# Engineering an antibody Fv against a DUF433 protein

The target was a bacterial DUF433 domain-containing protein, possibly just one domain of it: MSMVLVSNGQSAIIRTERGLTIAGTRITLYDVMDYLKAQYPPKLIREKLGLNDRQIDSALAYIETHCTEVEAEYQECLQTATEIRQYWEERNRERFAKIAAMPPKPGQETIRAKLQEWKARIESQS

The site comprised a short loop and the helices around it. The starting binder was an antibody Fv: VH: QVQLVQSGAEVKKPGASVKVSCKASGYTFTNYFIHWVRQAPGQGLEWMGYINPRFGTTKYNEKFKGKATMTSDTSASTAYMELSSLRSDDTAVYYCARLGQGKTAFDYWGQGTTVTVSS VL: DIVMTQSPSTLSASVGDRVTITCKASQSIYKFLAWYQQKPGKAPKLLISDASTLQSGVPSRFSGSGSGTEFTLTISSLQPDDFATYFCQQGYDYPYTFGQGTKLEIK

This is the structural model for those sequences.
């Protein structure tokens, strides 16, 4: 039984407009899932994402105990990222294709947040 | 169906080299790492390292750096492991293996290649 | 390196027995623990991944439990086909490491 609490009483995993997020960072559990799906060992994931032991412990514990929820949201994030990429590729086809072959894409999280923001603004204008 | 088929048994003298092959089928070869695991007679299993066939990058267990060299040929869907400067304590069964999707557990193994080093 | 320690090293049991094998990690590996069965002359066969997830085709009499540093493999009613050597393996950090093995013998 692993209780994951930040010392100031705040939950170690919080929900933001980007989804399930490691408190005190911009790193989401979907970023962690990207690496897990790419078959990286969790300790290497910690190093690549710049997390401390407490933060990665919290993320792994949450994923372990909420597996169905996290997996479902992860699949939604992948679909959203695909939509954002297709939208921007249509608008700026010249420079959009330069994507590194590495599994982690540093801008993927930011792109998802931007699409969600734009979808909300479009809906409010109608 | 995922399958890993290894080359046959080898008998070598000390100081020689050996190159073990591992041919993959049933999946896209460049999407998964190929790991190597050894088992000395009557002993447990030791992870030796992997090769990422997409980029040719490798990771070695420190114990086997300088002993093992891992390569691959993407056009043949085949990974290789070469053991150099063989000694009698290199006698073992050598397995190639692949992780399950989203896992760090090996659900696909080659049949093993026995390397025997004797005078 | 994360050390995986199995107990017992050898276990004698009869068909129909309930048996339990323990694996301890030298540090937390969360759920990233696998169990393998190996028969003489054969490659290891994955039984359980992520501490408790039963692999397809593995009989339901096999079960796994635990997280953190202590894990168990349980066979609820031993069958003749189950006499083999069992290994645990941590998948949390490189190098991946295995327990020394537990030989399950017929009594």
């Amino acid at each position: 039984m692993s209780m994951v609490l930040v010392s100031n009483g705040q939950s170690a995993i919080i929900r933001t407009e980007r989804g399930l997020t490691i408190a005190g960072t911009r790193i989401t559990l979907y970023d962690v899932m990207d690496y897990l799906k790419a078959q990286y060992p969790p300790k290497l994931i910690r190093e690549k994402l710049g997390l401390n032991d407490r933060q990665i412990d919290s993320a792994l514990a949450y994923i372990e105990t909420h597996c169905t929820e996290v997996e479902a949201e992860y699949q939604e994030c992948l679909q959203t990222a695909t939509e954002i990429r297709q939208y921007w590729e249509e608008r700026n086809r010249e420079r959009f294709a330069k994507i590194a072959a590495m599994p982690p894409k540093p801008g993927q999280e930011t792109i998802r947040a931007k699409l969600q923001e734009w979808k909300a603004r479009i809906e409010s204008q109608s | 169906q995922v399958q890993l088929v290894q080359s046959g048994a080898e008998v070598k003298k000390p100081g020689a080299s050996v190159k073990v092959s591992c041919k993959a089928s049933g999946y896209t070869f460049t999407n998964y790492f190929i790991h190597w695991v050894r088992q000395a007679p009557g002993q447990g299993l030791e992870w030796m390292g992997y090769i990422n066939p997409r980029f040719g990058t490798t990771k070695y267990n420190e114990k086997f750096k300088g002993k093992a060299t891992m390569t691959s040929d993407t056009s043949a869907s085949t990974a290789y492991m070469e053991l150099s400067s063989l000694r009698s304590d290199d006698t073992a069964v050598y397995y190639c293996a692949r992780l399950g999707q989203g896992k760090t557990a090996f659900d696909y193994w080659g049949q093993g290649t026995t390397v025997t080093v004797s005078s | 390196d994360i050390v995986m320690t199995q107990s017992p090293s050898t276990l004698s049991a009869s068909v129909g027995d309930r048996v339990t094998i323990t694996c301890k990690a030298s540090q937390s590996i969360y759920k990233f623990l696998a169990w393998y069965q190996q028969k003489p002359g054969k490659a290891p066969k994955l039984l359980i991944s992520d501490a408790s997830t039963l692999q397809s085709g593995v009989p339901s009499r096999f079960s796994g439990s635990g997280s953190g540093t202590e894990f168990t493999l349980t066979i609820s009613s031993l069958q003749p086909d189950d006499f083999a050597t069992y290994f645990c393996q941590q998948g949390y950090d490189y190098p991946y490491t295995f327990g020394q093995g537990t030989k399950l013998e017929i009594k």

The target loop ran from Gln39 to Pro41, with Lys43, Asp57 and Glu64 on nearby helices. Binder residues carry the prefix H: (heavy chain) or L: (light chain), and target residues have none. Numbering is sequential along each chain, following no antibody scheme. All structures and changes in binding were computed, not measured.

## Mutant 1: H:Gln101 to Leu

With the starting design as the baseline, H:Gln101 to Leu left predicted affinity about the same. This CDR-H3 glutamine had no steady partner, and leucine only grazed Lys37 and Gln39, probably burying too little surface to matter. The starting design remained the current lead.

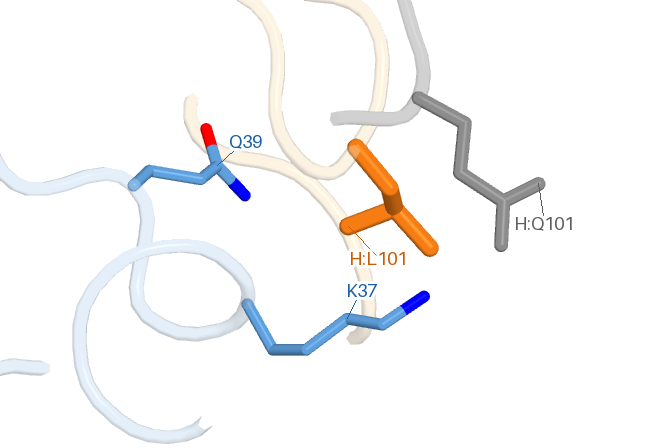
H:Gln101 to Leu near Lys37 and Gln39, with the old binder laid onto the new pose, the old side chain gray, the new one orange and target residues blue. Each close-up shows one of several predicted models, with close polar atoms joined by dashes; a bond that most other predictions lack is treated as absent in the text.

## Mutant 2: H:Gly102 to Leu, L:Phe32 to Tyr

Given H:Gly102 to Leu and L:Phe32 to Tyr, predicted binding rose sharply, and this mutant became the current lead. In CDR-H3, glycine had only brushed Leu36, whereas leucine lay against Met33 and Leu36. In CDR-L1, tyrosine kept the old ring's contacts with Pro42 and Leu60.

Elsewhere, H:Phe33 settled against Ala38 and Gln39 and made a backbone hydrogen bond to Gln39. L:Tyr30 lost its hydrogen bond to Asp57, and L:Lys31 its packing against Glu64. Covering a hydrophobic patch plausibly helped, but neither swap was tested alone.

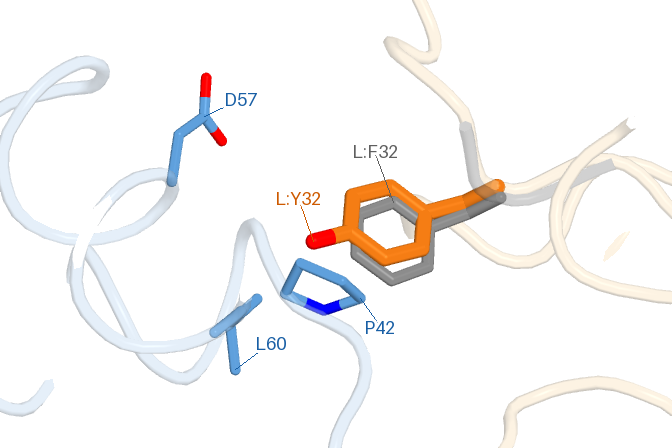
L:Phe32 to Tyr beside Pro42, Asp57 and Leu60, with the old binder laid onto the new pose.

## Mutant 3: H:Leu102 to Met, H:Lys103 to Ser, H:Thr104 to Ile, L:Tyr94 to Met

Together, H:Leu102 to Met, H:Lys103 to Ser, H:Thr104 to Ile and L:Tyr94 to Met were a predicted loss for binding. H:Met102 kept Met33 but released Leu36, serine gave up lysine's faint contact with Glu64, and isoleucine, like threonine, only skimmed the target. In CDR-L3, L:Met94 kept Pro41 but lost Leu44 and, lacking a hydroxyl, the hydrogen bond to the Gln39 backbone. H:Leu99 gained a backbone hydrogen bond to Gln39. No single swap could be blamed, and none was kept.

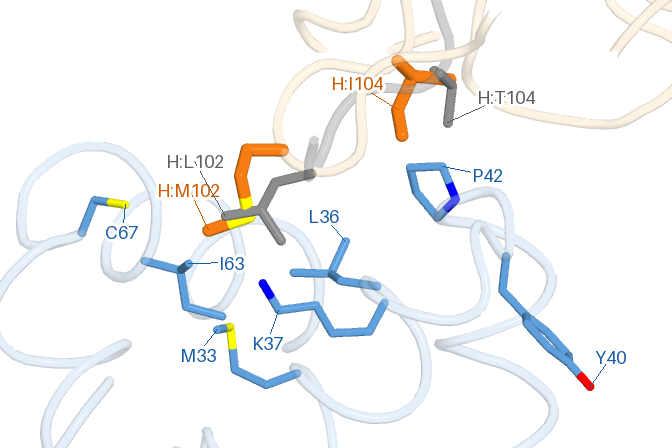
H:Leu102 to Met and H:Thr104 to Ile among Met33, Leu36, Tyr40, Pro42 and neighbouring target residues.

## Mutant 4: H:Tyr50 to Asn

According to the prediction, H:Tyr50 to Asn made the binder no better or worse at holding the target. Neither side chain made steady contact from this CDR-H2 position, and the current lead stood.

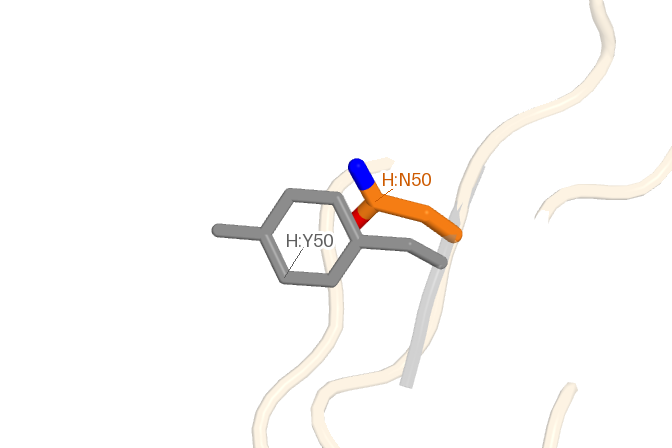
H:Tyr50 to Asn, with no target residue close enough to be drawn.

## Mutant 5: H:Phe33 to Met, L:Tyr92 to Leu

The mutant with H:Phe33 to Met and L:Tyr92 to Leu was predicted to bind far worse than the current lead and was dropped. It could not be placed reliably, so its contacts were unknown. Previously, H:Phe33 in CDR-H1 had covered Ala38 and Gln39, while L:Tyr92 in CDR-L3 had rested on Pro42 and Lys43, bonding backbone to backbone with the latter. One or both flat rings may have helped seat the binder.

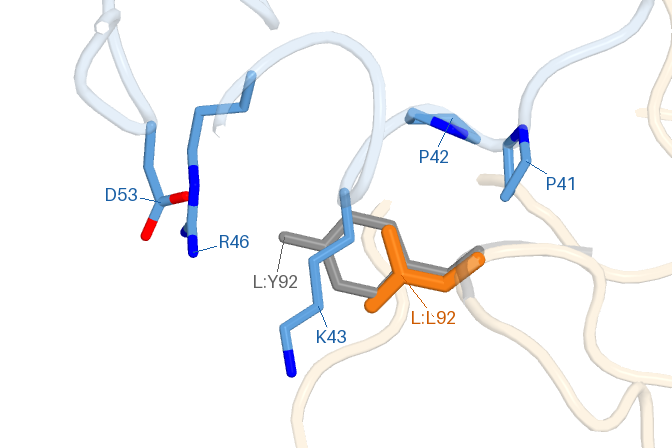
L:Tyr92 to Leu, laid onto the earlier pose, near Pro42, Lys43, Arg46 and Asp53.

## Mutant 6: H:Leu99 to Ile, H:Lys103 to Asn

Relative to the current lead, H:Leu99 to Ile with H:Lys103 to Asn lowered predicted affinity. In CDR-H3, leucine's packing against Gln39 dwindled to a graze, and asparagine lost lysine's slight contact with Glu64. As in mutant 3, removing a positive charge near that glutamate may have hurt, although neither mutant isolated the effect. Both swaps were discarded.

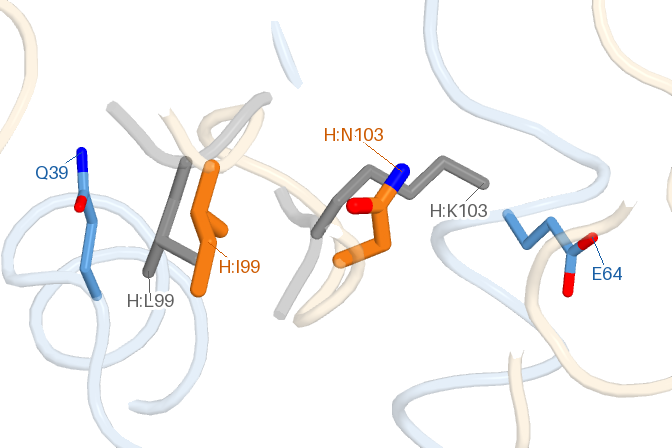
H:Leu99 to Ile and H:Lys103 to Asn, with Gln39 and Glu64.

## Mutant 7: L:Tyr30 to Ser

Given L:Tyr30 to Ser, modelled binding stayed level. This CDR-L1 tyrosine had lain against Asp53 and Asp57, hydrogen bonding to Asp53. Serine bonded to Asp57 instead, and L:Tyr32 also gained a bond there. Hydroxyls suit an acidic partner, and the new bonds perhaps offset the lost packing. The current lead was unchanged.

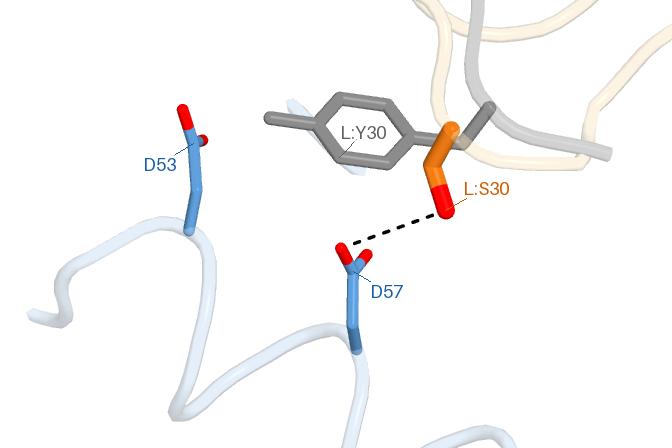
L:Tyr30 to Ser beside Asp53 and Asp57.

## Mutant 8: H:Leu99 to Ile, L:Tyr92 to Asp

H:Leu99 to Ile with L:Tyr92 to Asp was computed to be binding-neutral. Isoleucine again scarcely reached Gln39. Aspartate lost the ring's packing but kept the backbone bond with Lys43 and formed a salt bridge with Arg46.

The pose shifted: H:His35 bonded to Gln39 and H:Leu102 met Ile63 and Glu64, while H:Phe33, L:Tyr30 and L:Lys31 lost polar contacts. Gains and losses apparently balanced, so a ring at L:92 was not indispensable. Neither swap was retained.

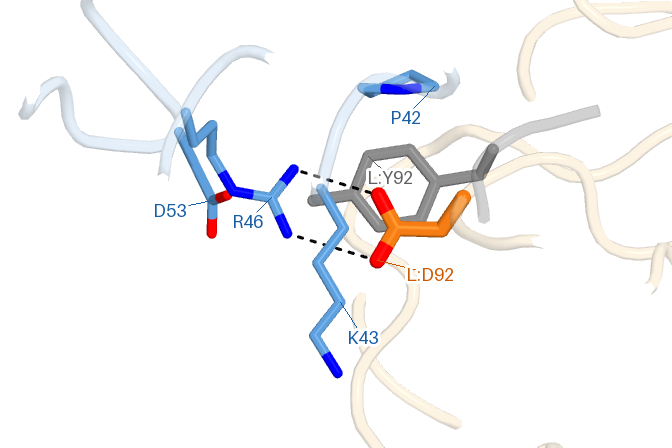
L:Tyr92 to Asp near Pro42, Lys43, Arg46 and Asp53.

## Mutant 9: H:Tyr50 to Asn, H:Gln101 to Leu, L:Tyr30 to Ser, L:Tyr94 to Val

In the prediction, H:Tyr50 to Asn, H:Gln101 to Leu, L:Tyr30 to Ser and L:Tyr94 to Val made the binder better at holding the target, and all four entered the current lead. H:Asn50 had no steady partner, H:Leu101 brushed Gln39, and L:Ser30 bonded to Asp57. Valine kept Pro41 but gave up Leu44 and the bond to the Gln39 backbone.

Elsewhere, H:Leu102 traded Leu36 for Ile63 and Cys67, H:Thr104 settled against Pro42, and L:Lys31 lost a salt bridge with Glu64. The first three swaps had each been neutral alone, but valine was never isolated, so the gain could have come from it or from the combination.

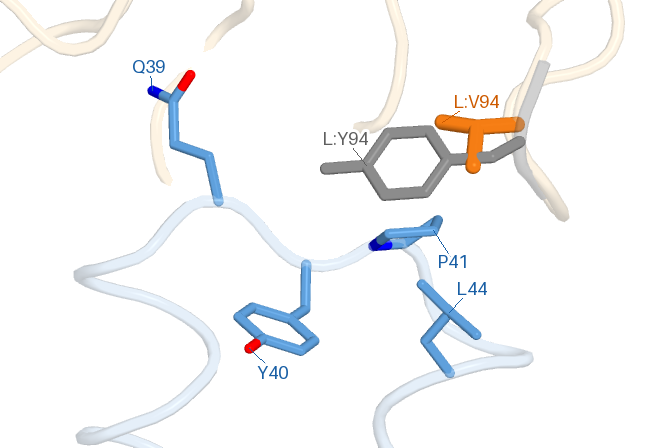
L:Tyr94 to Val beside Gln39, Tyr40, Pro41 and Leu44.

## Mutant 10: L:Tyr32 to Gly, L:Asp93 to Leu

The mutant with L:Tyr32 to Gly and L:Asp93 to Leu was predicted to bind far worse than the current lead and was set aside. No dependable pose emerged. The tyrosine had covered Pro42, Asp57 and Leu60 and bonded to Asp57, while the CDR-L3 aspartate had formed a salt bridge with Lys43. Glycine offered no side chain and leucine no charge, so either could have been costly.

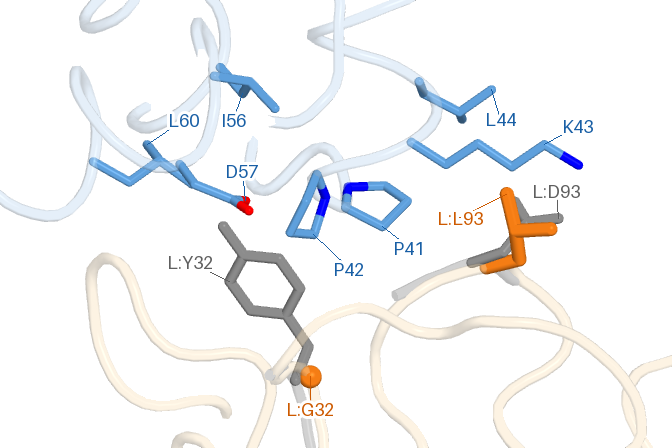
L:Tyr32 to Gly and L:Asp93 to Leu, laid onto the earlier pose, near Pro42, Lys43, Asp57 and Leu60.

## Mutant 11: L:Asp93 to Ile

Against the current lead, L:Asp93 to Ile alone greatly lowered predicted affinity and was not kept. The binder's position was again uncertain. Aspartate had packed against Lys43 and paired with its charge, which isoleucine could not neutralize. This suggested that the salt bridge anchored the interface, and that its loss might have sufficed to explain mutant 10.

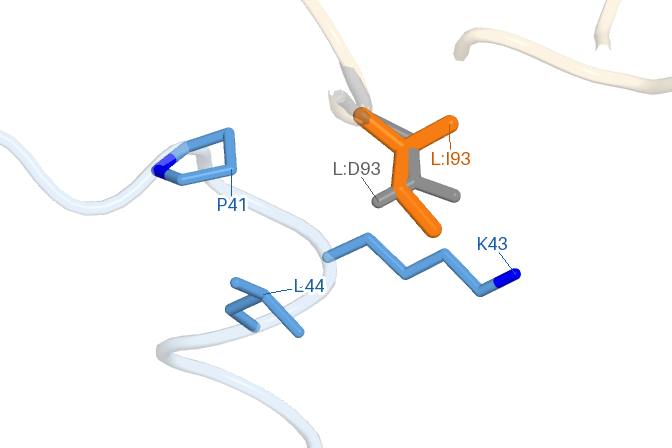
L:Asp93 to Ile, laid onto the earlier pose, near Pro41, Lys43 and Leu44.

## Mutant 12: H:Leu99 to Ser

Given H:Leu99 to Ser, predicted binding rose, and this mutant became the current lead. Leucine had rested against Gln39, whereas serine made no steady contact, so the benefit seemed indirect. In CDR-H2, H:Asn50 now hydrogen bonded to Gln39, and H:Asn52 packed against Gln39 and bonded to the Lys37 backbone.

Packing was lost between H:Phe33 and Ala38, H:Leu102 and Cys67, and H:Thr104 and Pro42. A small side chain may have let the Gln39 amide reach polar partners, an opening that neither leucine nor the equally bulky isoleucine offered in the same way.

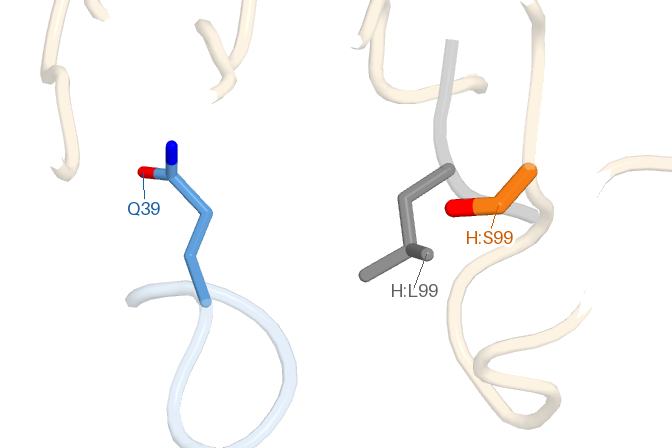
H:Leu99 to Ser near Gln39.

## Mutant 13: H:Asn50 to Tyr, L:Ser30 to Tyr

The reversions H:Asn50 to Tyr and L:Ser30 to Tyr were a predicted loss for binding, and the current lead stood. Both exchanged hydrogen bonds for packing, H:Tyr50 against Gln39 and L:Tyr30 against Asp53 and Asp57. L:Lys31 gained a salt bridge with Asp57, but H:Lys103 lost its bridge with Glu64, and Gln39 lost contacts with H:Thr57 and H:Lys59. Swaps that had once been neutral thus seemed to matter in this setting, although their shares could not be separated.

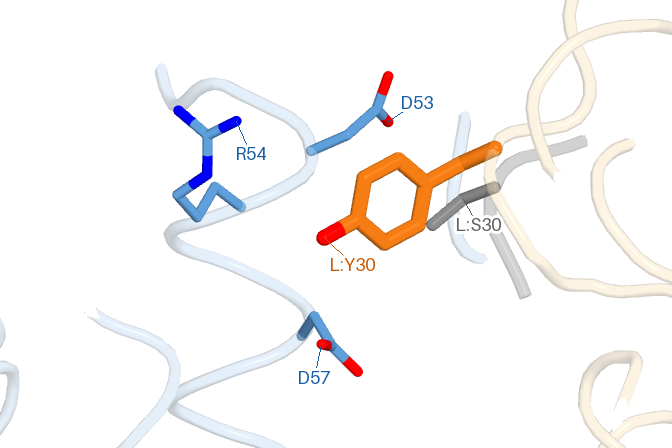
L:Ser30 to Tyr beside Asp53, Arg54 and Asp57.

## Mutant 14: H:Phe33 to Ser, H:Thr57 to Ile, H:Leu101 to Gln, L:Asp93 to Leu

According to the prediction, H:Phe33 to Ser, H:Thr57 to Ile, H:Leu101 to Gln and L:Asp93 to Leu made the binder far worse at holding the target. The complex could not be modelled with confidence. In the current lead, H:Phe33 had packed against Gln39, H:Thr57 in CDR-H2 had hydrogen bonded to it, and H:Leu101 had covered Leu36 and Lys37. Judging by mutant 11, breaking the L:Asp93 bridge to Lys43 could alone have explained the fall. None of the swaps was kept.

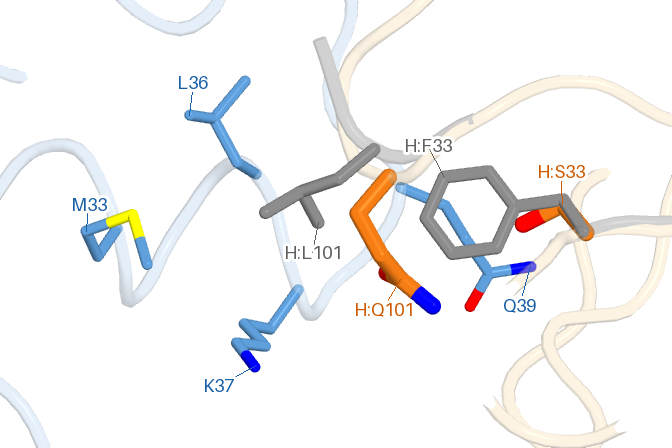
H:Leu101 to Gln and H:Phe33 to Ser, laid onto the earlier pose, near Met33, Leu36, Lys37 and Gln39.

## The final design

Mutant 12 was the best overall, with a confidently modelled interface and far better predicted binding than the start. It carried H:Tyr50 to Asn, H:Leu99 to Ser, H:Gln101 to Leu, H:Gly102 to Leu, L:Tyr30 to Ser, L:Phe32 to Tyr and L:Tyr94 to Val.

Final sequence: VH: QVQLVQSGAEVKKPGASVKVSCKASGYTFTNYFIHWVRQAPGQGLEWMGNINPRFGTTKYNEKFKGKATMTSDTSASTAYMELSSLRSDDTAVYYCARSGLLKTAFDYWGQGTTVTVSS VL: DIVMTQSPSTLSASVGDRVTITCKASQSISKYLAWYQQKPGKAPKLLISDASTLQSGVPSRFSGSGSGTEFTLTISSLQPDDFATYFCQQGYDVPYTFGQGTKLEIK

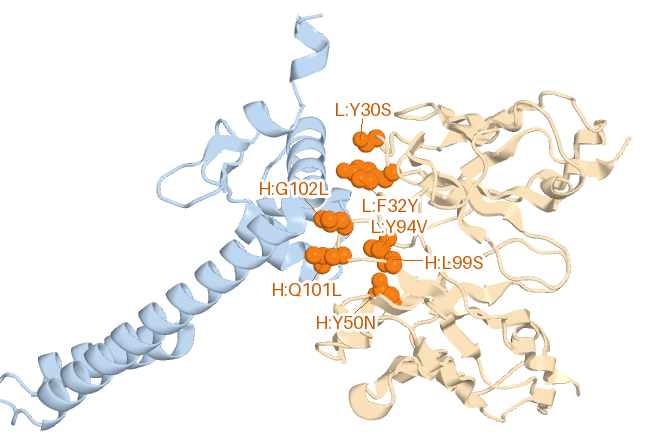
The final complex, with the target pale blue, the binder pale orange and side chains that differ from the start as orange spheres.

## What the target wanted

The predictions most clearly favored an acidic side chain at L:93, facing Lys43. Around Gln39 they favored a small residue at H:99, and the best design surrounded that glutamine with the H:Phe33 ring and polar side chains at H:50, H:52 and H:57.

Evidence elsewhere came mostly from combined swaps. It favored leucines at H:101 and H:102 against Leu36 and Ile63, a positive charge at H:103 near Glu64, and hydroxyls at L:30 and L:32 for Asp57. The rings of L:Tyr32 and L:Tyr92 covered Pro42, while L:Val94 and L:Tyr96 covered Pro41.

The predictions argued against hydrophobic residues at L:93 and, less directly, against removing the ring at H:33 or L:32, neutralizing H:103, or restoring tyrosine at both H:50 and L:30.